Substitutions in a minibinder against a Fur family regulator

The target was a Fur family transcriptional regulator from Cytophagales: MEKSFSEIKELLISKGLKATHQRIVIYHLLFNSFEHPTAELLFEKLKINNPSISLGTVYKTLDTFVQTGLAEKVLSETGSYRYDANLNSHHHIYYTDTKEIVDFYDSELQELIIAFFKKKSIPNLKIKDFKLQIQGEKVDIAEKSN

The starting binder was a 72-residue minibinder: NKKDEAELAFFQQYRRGAIADLRRLKRMLAKAGGRLTRRELRFDIAETRQSIFLISQHIVHVKAAMRRKPAQ

The two are predicted to dock like this:
Amino acid sequence: MEKSFSEIKELLISKGLKATHQRIVIYHLLFNSFEHPTAELLFEKLKINNPSISLGTVYKTLDTFVQTGLAEKVLSETGSYRYDANLNSHHHIYYTDTKEIVDFYDSELQELIIAFFKKKSIPNLKIKDFKLQIQGEKVDIAEKSN
Amino acid sequence: NKKDEAELAFFQQYRRGAIADLRRLKRMLAKAGGRLTRRELRFDIAETRQSIFLISQHIVHVKAAMRRKPAQ
């Protein structure tokens, strides 16, 4: 689940990136985070041991990760992006009232979607992946008591 | 931080590799004849020097953090 610095370096190289120091430390923090951090949160954590790495470098590095498929931007209504390095296929639940973003994966749902596109193919398309964004409002947690 | 030792070991070894890379790049520049090739090598040398600086700074801060956590 958690990756070491050595594993992070190997992953960057496998994606064709030169494993520079700032790429290693930024991706290590991002990959081992489950809170979908903003660039600013990553920057604050990084500067403890990396005071010469600027916020601009963090943004640039994260954009490189998104362009190369190592990370994804997660939708936010506030105009701020959050970043996710979880490379497993998964979906997001976006709570429009609280602005929370939660990971969601269900193998039964995946199988249903795959079966749908086997029956109803889209012309001239090879499907490689799909990502759902489920939007809604947070409801009372007591609803589970049934 | 008990993971600080593993972090320190990784970056110390990574720094040694970067220094070796810098030496290799300098040797290649000394032998290179083409202007475009020399420009690419100077860029790579500059990037490698910056990487060594950043790694060294990281190591210093990890060592400092390890000293600030005495046994309670």

The site on the target combined a largely nonpolar helical patch (F5, H21, I24 and V25), the charged residues E2, K9 and K18, and a mostly loop segment from N49 to I53. Binder helix 1 laid F10, F11 and Y14 on the patch, while helix 2 met target K18, H21 and the loop. All structures and outcomes here were computed, and none was measured. Each mutant was built on the current lead, the best design up to that point, and compared with it.

1. When F to M at position 11 was introduced, the predicted verdict for binding was severe impairment. In helix 1, F11 had rested against target F5, H21, I24 and V25, and the mutant could not be placed reliably on the target. Methionine is also nonpolar, so the patch probably needed the broad, rigid shape of the ring as well.

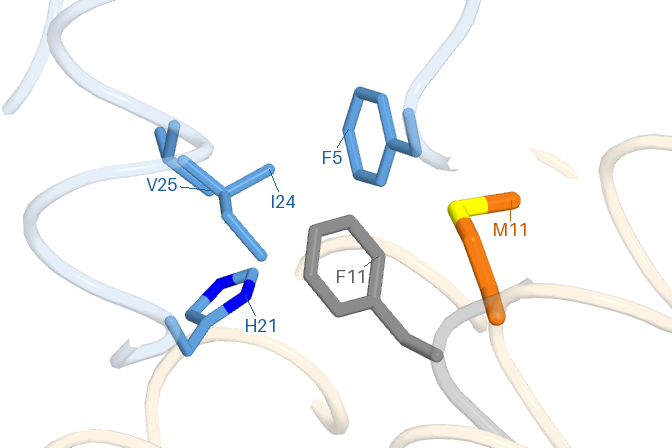
F to M at position 11, with the old side chain in gray, the new one in orange and target F5, H21, I24 and V25 in blue. In every panel, a dashed line is a polar contact in that particular model; only those that persist from model to model count as bonds in the text.

2. Judged against the current lead, the mutant with E to R at position 47 had a far looser predicted hold. E47, in helix 2, had formed a salt bridge with target K18, and no dependable complex emerged with arginine. Reversing the charge presumably turned an attraction into a repulsion.

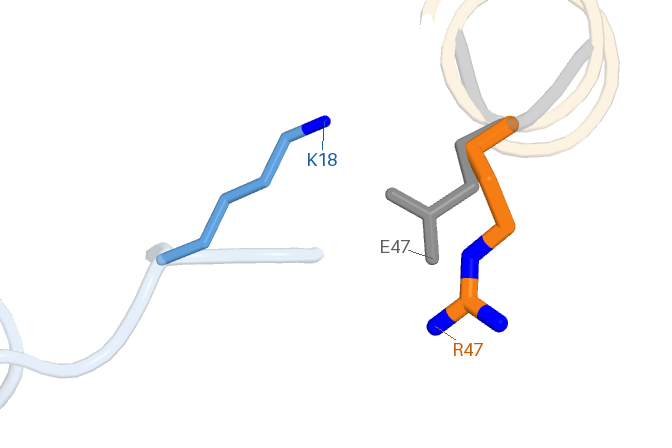
E to R at position 47, overlaid on the earlier design's pose beside target K18.

3. The mutant with H to M at position 61 was expected to bind more strongly than the current lead. In helix 2, H61 had lain against target N49 and P51. M61 touched only N49, and binder H58 stopped packing against target N50. The contacts did not explain the gain, though a flexible, nonpolar chain may have fitted more easily. This mutant became the current lead.

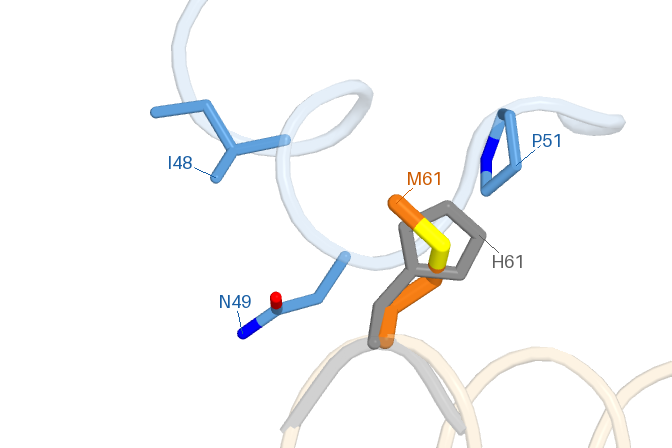
H to M at position 61, with target I48, N49 and P51.

4. For S to R at position 51, the computed call was greatly weakened binding. Binder S51, in helix 2, had only grazed target H21, yet the mutant had no credible bound arrangement. A small residue with little contact can still occupy a tight space, and arginine was probably too bulky for this one.

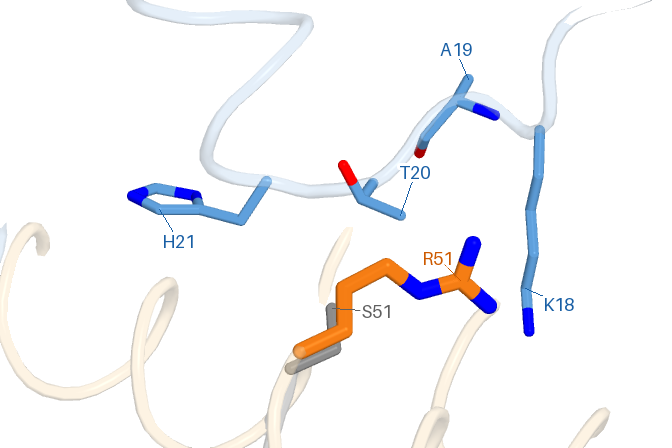
S to R at position 51, overlaid on the earlier design's pose with target K18, A19, T20 and H21.

5. With Q to V at position 57 in the binder, binding was predicted to stay about the same. Q57, in helix 2, had leaned on target P51 and hydrogen-bonded to the backbone and side chain of target S52. Valine kept only the P51 contact, while binder H58 regained its packing against target N50. Packing may have offset the lost bonds. The substitution was not kept.

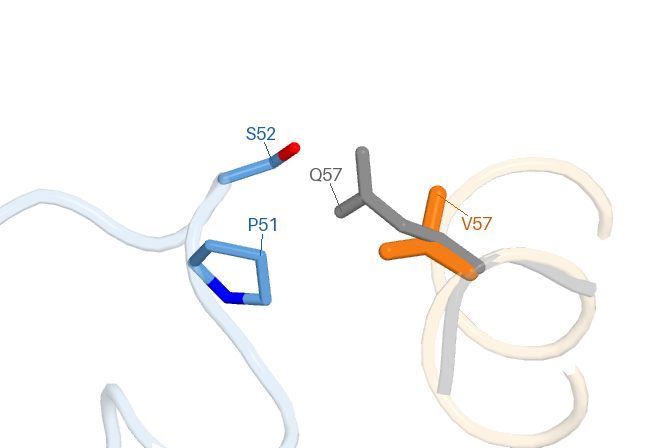
Q to V at position 57, with target P51 and S52.

6. Once M to K at position 61 was made, modelled binding was much poorer. Methionine had sat against target N49, whereas the lysine mutant found no convincing position on the target. Both side chains are long and flexible, which suggested that the positive charge was the problem.

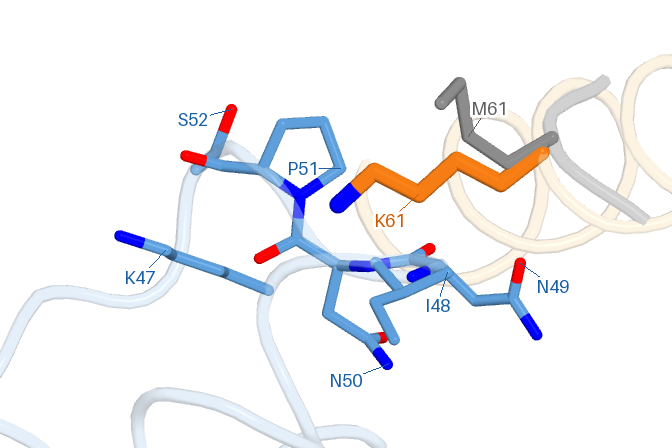
M to K at position 61, overlaid on the earlier design's pose with target residues K47 through S52.

7. When Q to E at position 57 was introduced, the predicted verdict was improvement. Glutamate preserved the contact with target P51 and the hydrogen bonds to target S52. Binder S51 also gained a hydrogen bond to the backbone of target H21, and binder H58 packed against target N50 again. The carboxylate may have been a better hydrogen-bond acceptor in this setting, though the neighbouring changes could also have contributed. This mutant became the current lead.

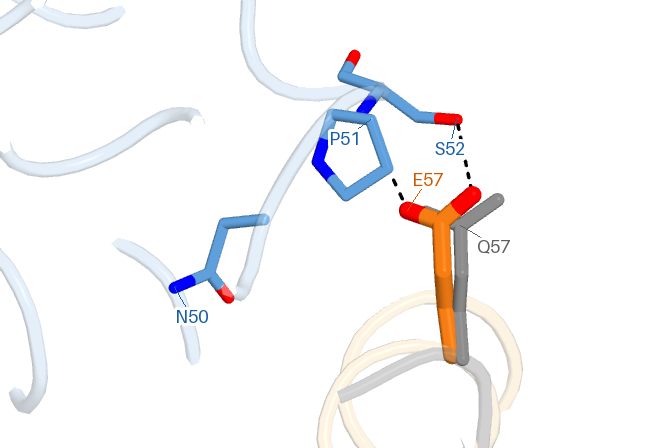
Q to E at position 57, with target N50, P51 and S52.

8. Against the current lead, E to N at position 57 gave a far looser computed hold. Asparagine lost the contacts with target P51 and S52 and made no lasting replacements. Binder S51 also lost its bond to target H21, although binder F10 gained contact with target I24. The shorter polar side chain probably could not reach its partners and, unlike valine, offered little nonpolar packing in return.

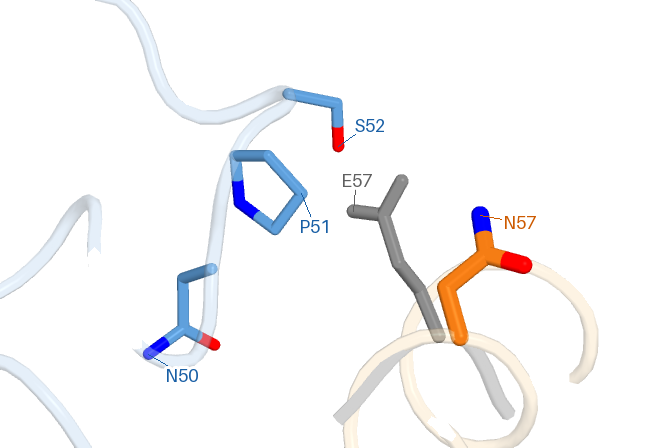
E to N at position 57, with target N50, P51 and S52.

9. The mutant with F to H at position 10 was expected to bind far more weakly than the current lead. F10, in helix 1, had pressed against target F5, S6 and K9, and histidine left the placement of the binder uncertain. A smaller, more polar ring seemed a poor replacement on this surface.

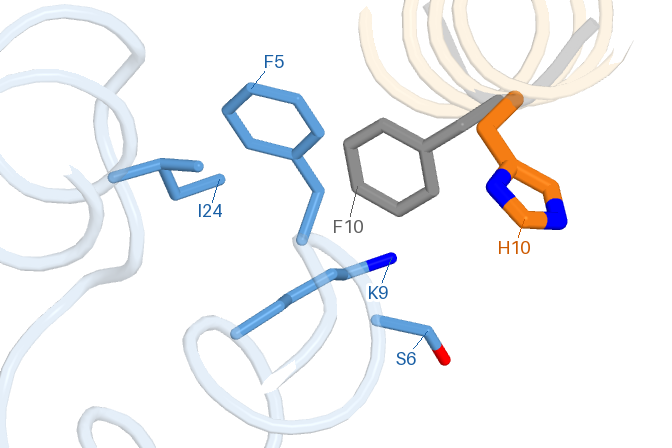
F to H at position 10, overlaid on the earlier design's pose with target F5, S6, K9 and I24.

10. For F to L at position 10, the computed call was greatly weakened binding. Leucine kept the position nonpolar, but the packing against target F5, S6 and K9 gave way to a complex that could not be modelled with confidence. Together with the histidine result, this suggested a need for a ring both large and hydrophobic.

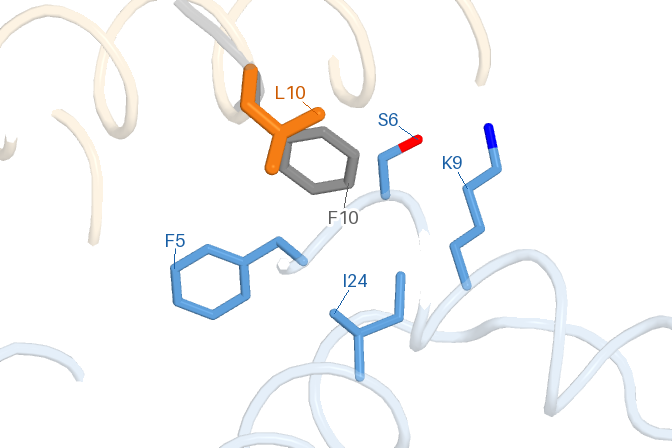
F to L at position 10, overlaid on the earlier design's pose with target F5, S6, K9 and I24.

11. With H to S at position 58, binding was predicted to weaken sharply. In helix 2, H58 had hydrogen-bonded to target H21 and N50 while packing against both and against N49. Serine kept those bonds and added one to the backbone of target N49, but lost the packing. Hydrogen bonds apparently could not make up for the volume of the ring.

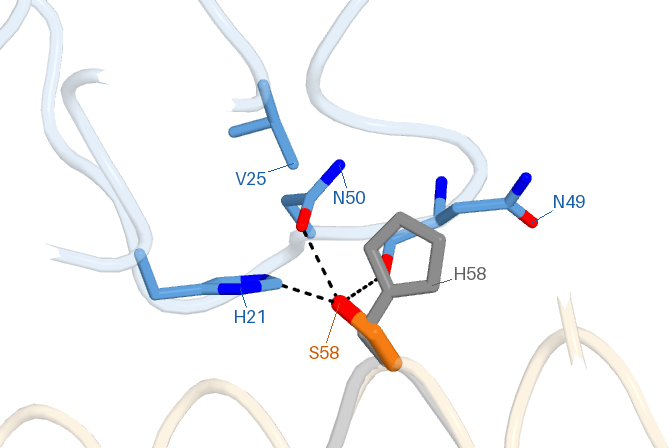
H to S at position 58, with target H21, V25, N49 and N50.

12. Once E to G at position 7 was made, modelled binding was poorer. E7, in helix 1, had lain against target F5, which glycine scarcely reached. Binder F10 gained contact with target I24, and the backbone of binder D44 bonded to target K18. Lost packing and glycine's tendency to destabilize helices may have outweighed those additions.

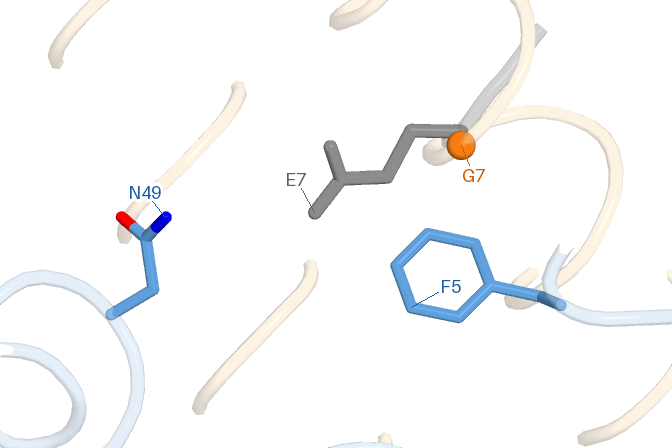
E to G at position 7, with target F5 and N49.

13. The mutant with G to E at position 17 was expected to bind more strongly than the current lead. Glycine, in helix 1, had made no persistent contact, whereas glutamate formed a salt bridge with target K9. Binder H58 lost its packing against target N50, but the new charge pair, perhaps with a steadier helix, seemed to matter more. This mutant became the current lead.

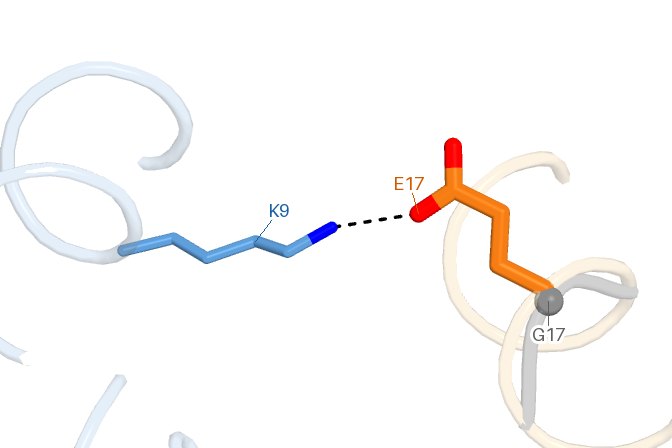
G to E at position 17, with target K9.

14. When E to A at position 57 was introduced, the predicted hold became far looser. Glutamate had packed against target P51 and S52 and hydrogen-bonded to S52, while alanine merely brushed target N49. Binder H58 also lost its hydrogen bond to target H21. A methyl group was probably too small to engage the loop.

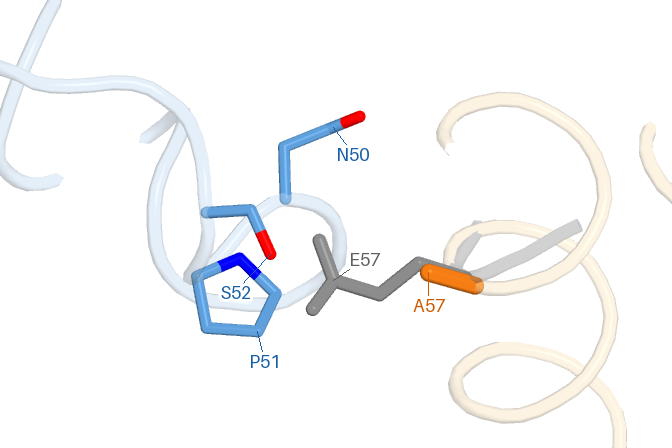
E to A at position 57, with target N50, P51 and S52.

15. F to L at position 10, now made in the lead carrying E17, was again expected to give far weaker binding. Where phenylalanine had covered target F5, S6 and K9, leucine yielded no trustworthy complex. The added salt bridge to target K9 apparently did not make the ring dispensable.

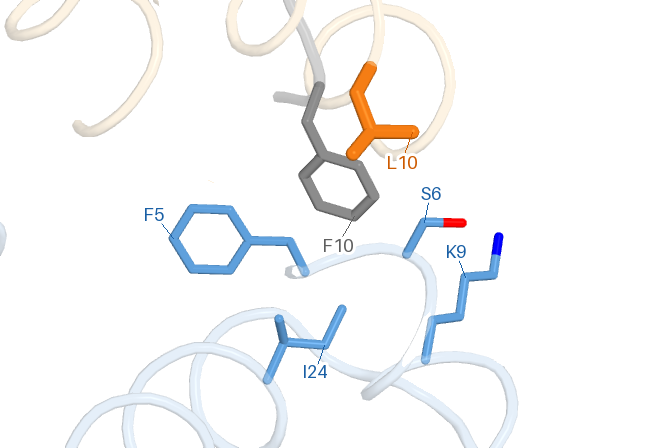
F to L at position 10, with target F5, S6, K9 and I24.

16. For I to S at position 55, the computed call was improved binding. Both side chains touched target H21 from helix 2. With serine, binder Y14 gained packing against H21 and a hydrogen bond to its backbone, and binder F10 reached target I24, while binder E47 lost contact with target T20. The smaller residue may have let helix 1 settle closer. This mutant became the current lead.

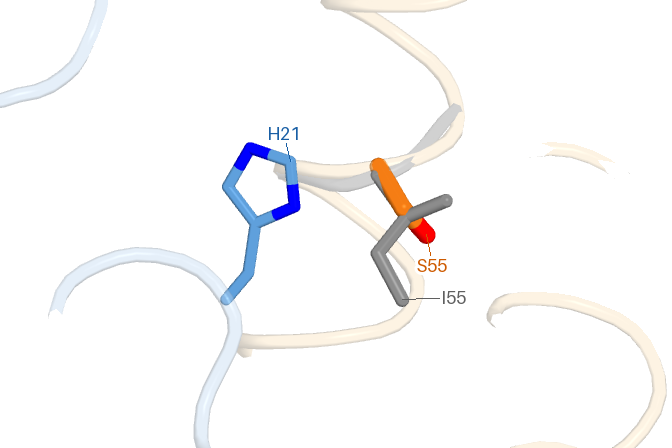
I to S at position 55, with target H21.

17. With S to Q at position 55, binding was predicted to weaken. Glutamine still touched target H21, but binder Y14 lost its contacts with that residue and binder H58 lost its hydrogen bond to it. Binder E47 and E57 gained packing against target T20 and S52, respectively. Like isoleucine, glutamine probably crowded the space around target H21.

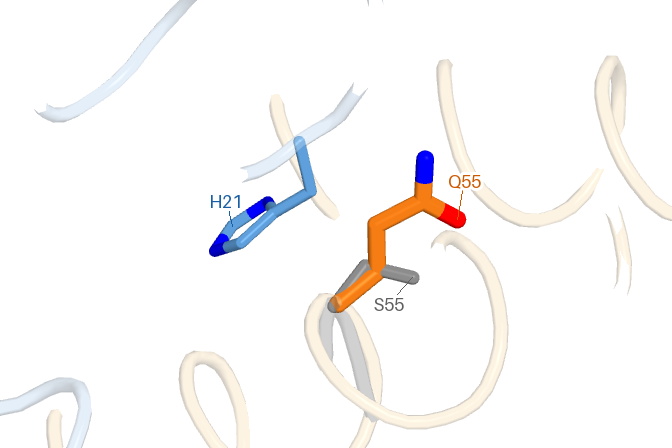
S to Q at position 55, with target H21.

18. Once L to D at position 54 was made, modelled binding was comparable. In helix 2, leucine had contacted target H21, S52 and I53. Aspartate kept H21 and hydrogen-bonded to target Q22, while binder M61 gained contact with target P51 and binder F53 drew away from target S52. The exchange of packing for a polar bond appeared to balance out, and L54 was retained.

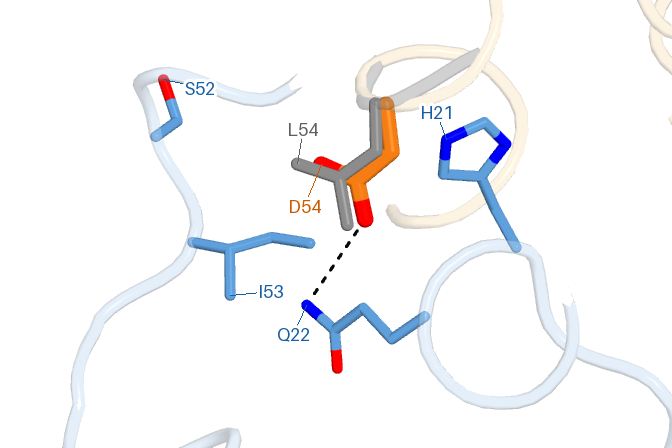
L to D at position 54, with target H21, Q22, S52 and I53.

19. When E to Q at position 57 was introduced, the predicted verdict was essentially no change. Glutamine kept a hydrogen bond to target S52 but lost the bond to its backbone and the contact with target P51, while binder E47 regained contact with target T20. The contacts did not explain the tie. Glutamate's earlier advantage may have depended on the surrounding sequence. E57 was retained.

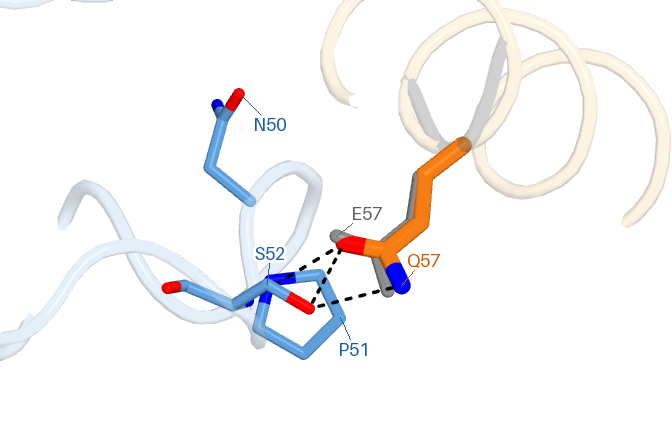
E to Q at position 57, with target N50, P51 and S52.

The best design overall was mutant 16, which carried G to E at position 17, I to S at position 55, Q to E at position 57 and H to M at position 61. It was predicted to bind far better than the start, and its interface was modelled with confidence.

Its sequence was: NKKDEAELAFFQQYRREAIADLRRLKRMLAKAGGRLTRRELRFDIAETRQSIFLSSEHIVMVKAAMRRKPAQ

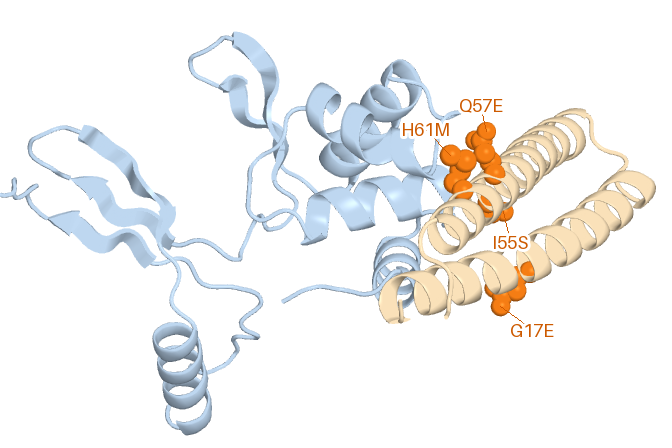
The whole final complex, with the target in pale blue, the binder in pale orange and the side chains that differ from the start as orange spheres.

On binder helix 1, the predictions favored phenylalanine at positions 10 and 11, covering the patch around target F5 and I24, with Y14 alongside. They also favored glutamate over glycine at position 7, against target F5, and at position 17, opposite target K9.

On binder helix 2, they favored serine at positions 51 and 55 beside target H21, histidine at 58 for both packing and hydrogen bonds, and methionine at 61 against target N49. Position 57 suited a side chain able to engage target P51 or S52: glutamate or glutamine, with valine matching glutamine where it was tried. Position 54 accepted leucine or aspartate. Glutamate was much preferred to arginine at 47, although in the final model target K18 was held by binder T48 and the D44 backbone instead.

The predictions argued against smaller or nonaromatic replacements at binder positions 10, 11 and 58, positive charge at 47, 51 and 61, bulk at 55, alanine or asparagine at 57, and glycine at 7 or 17.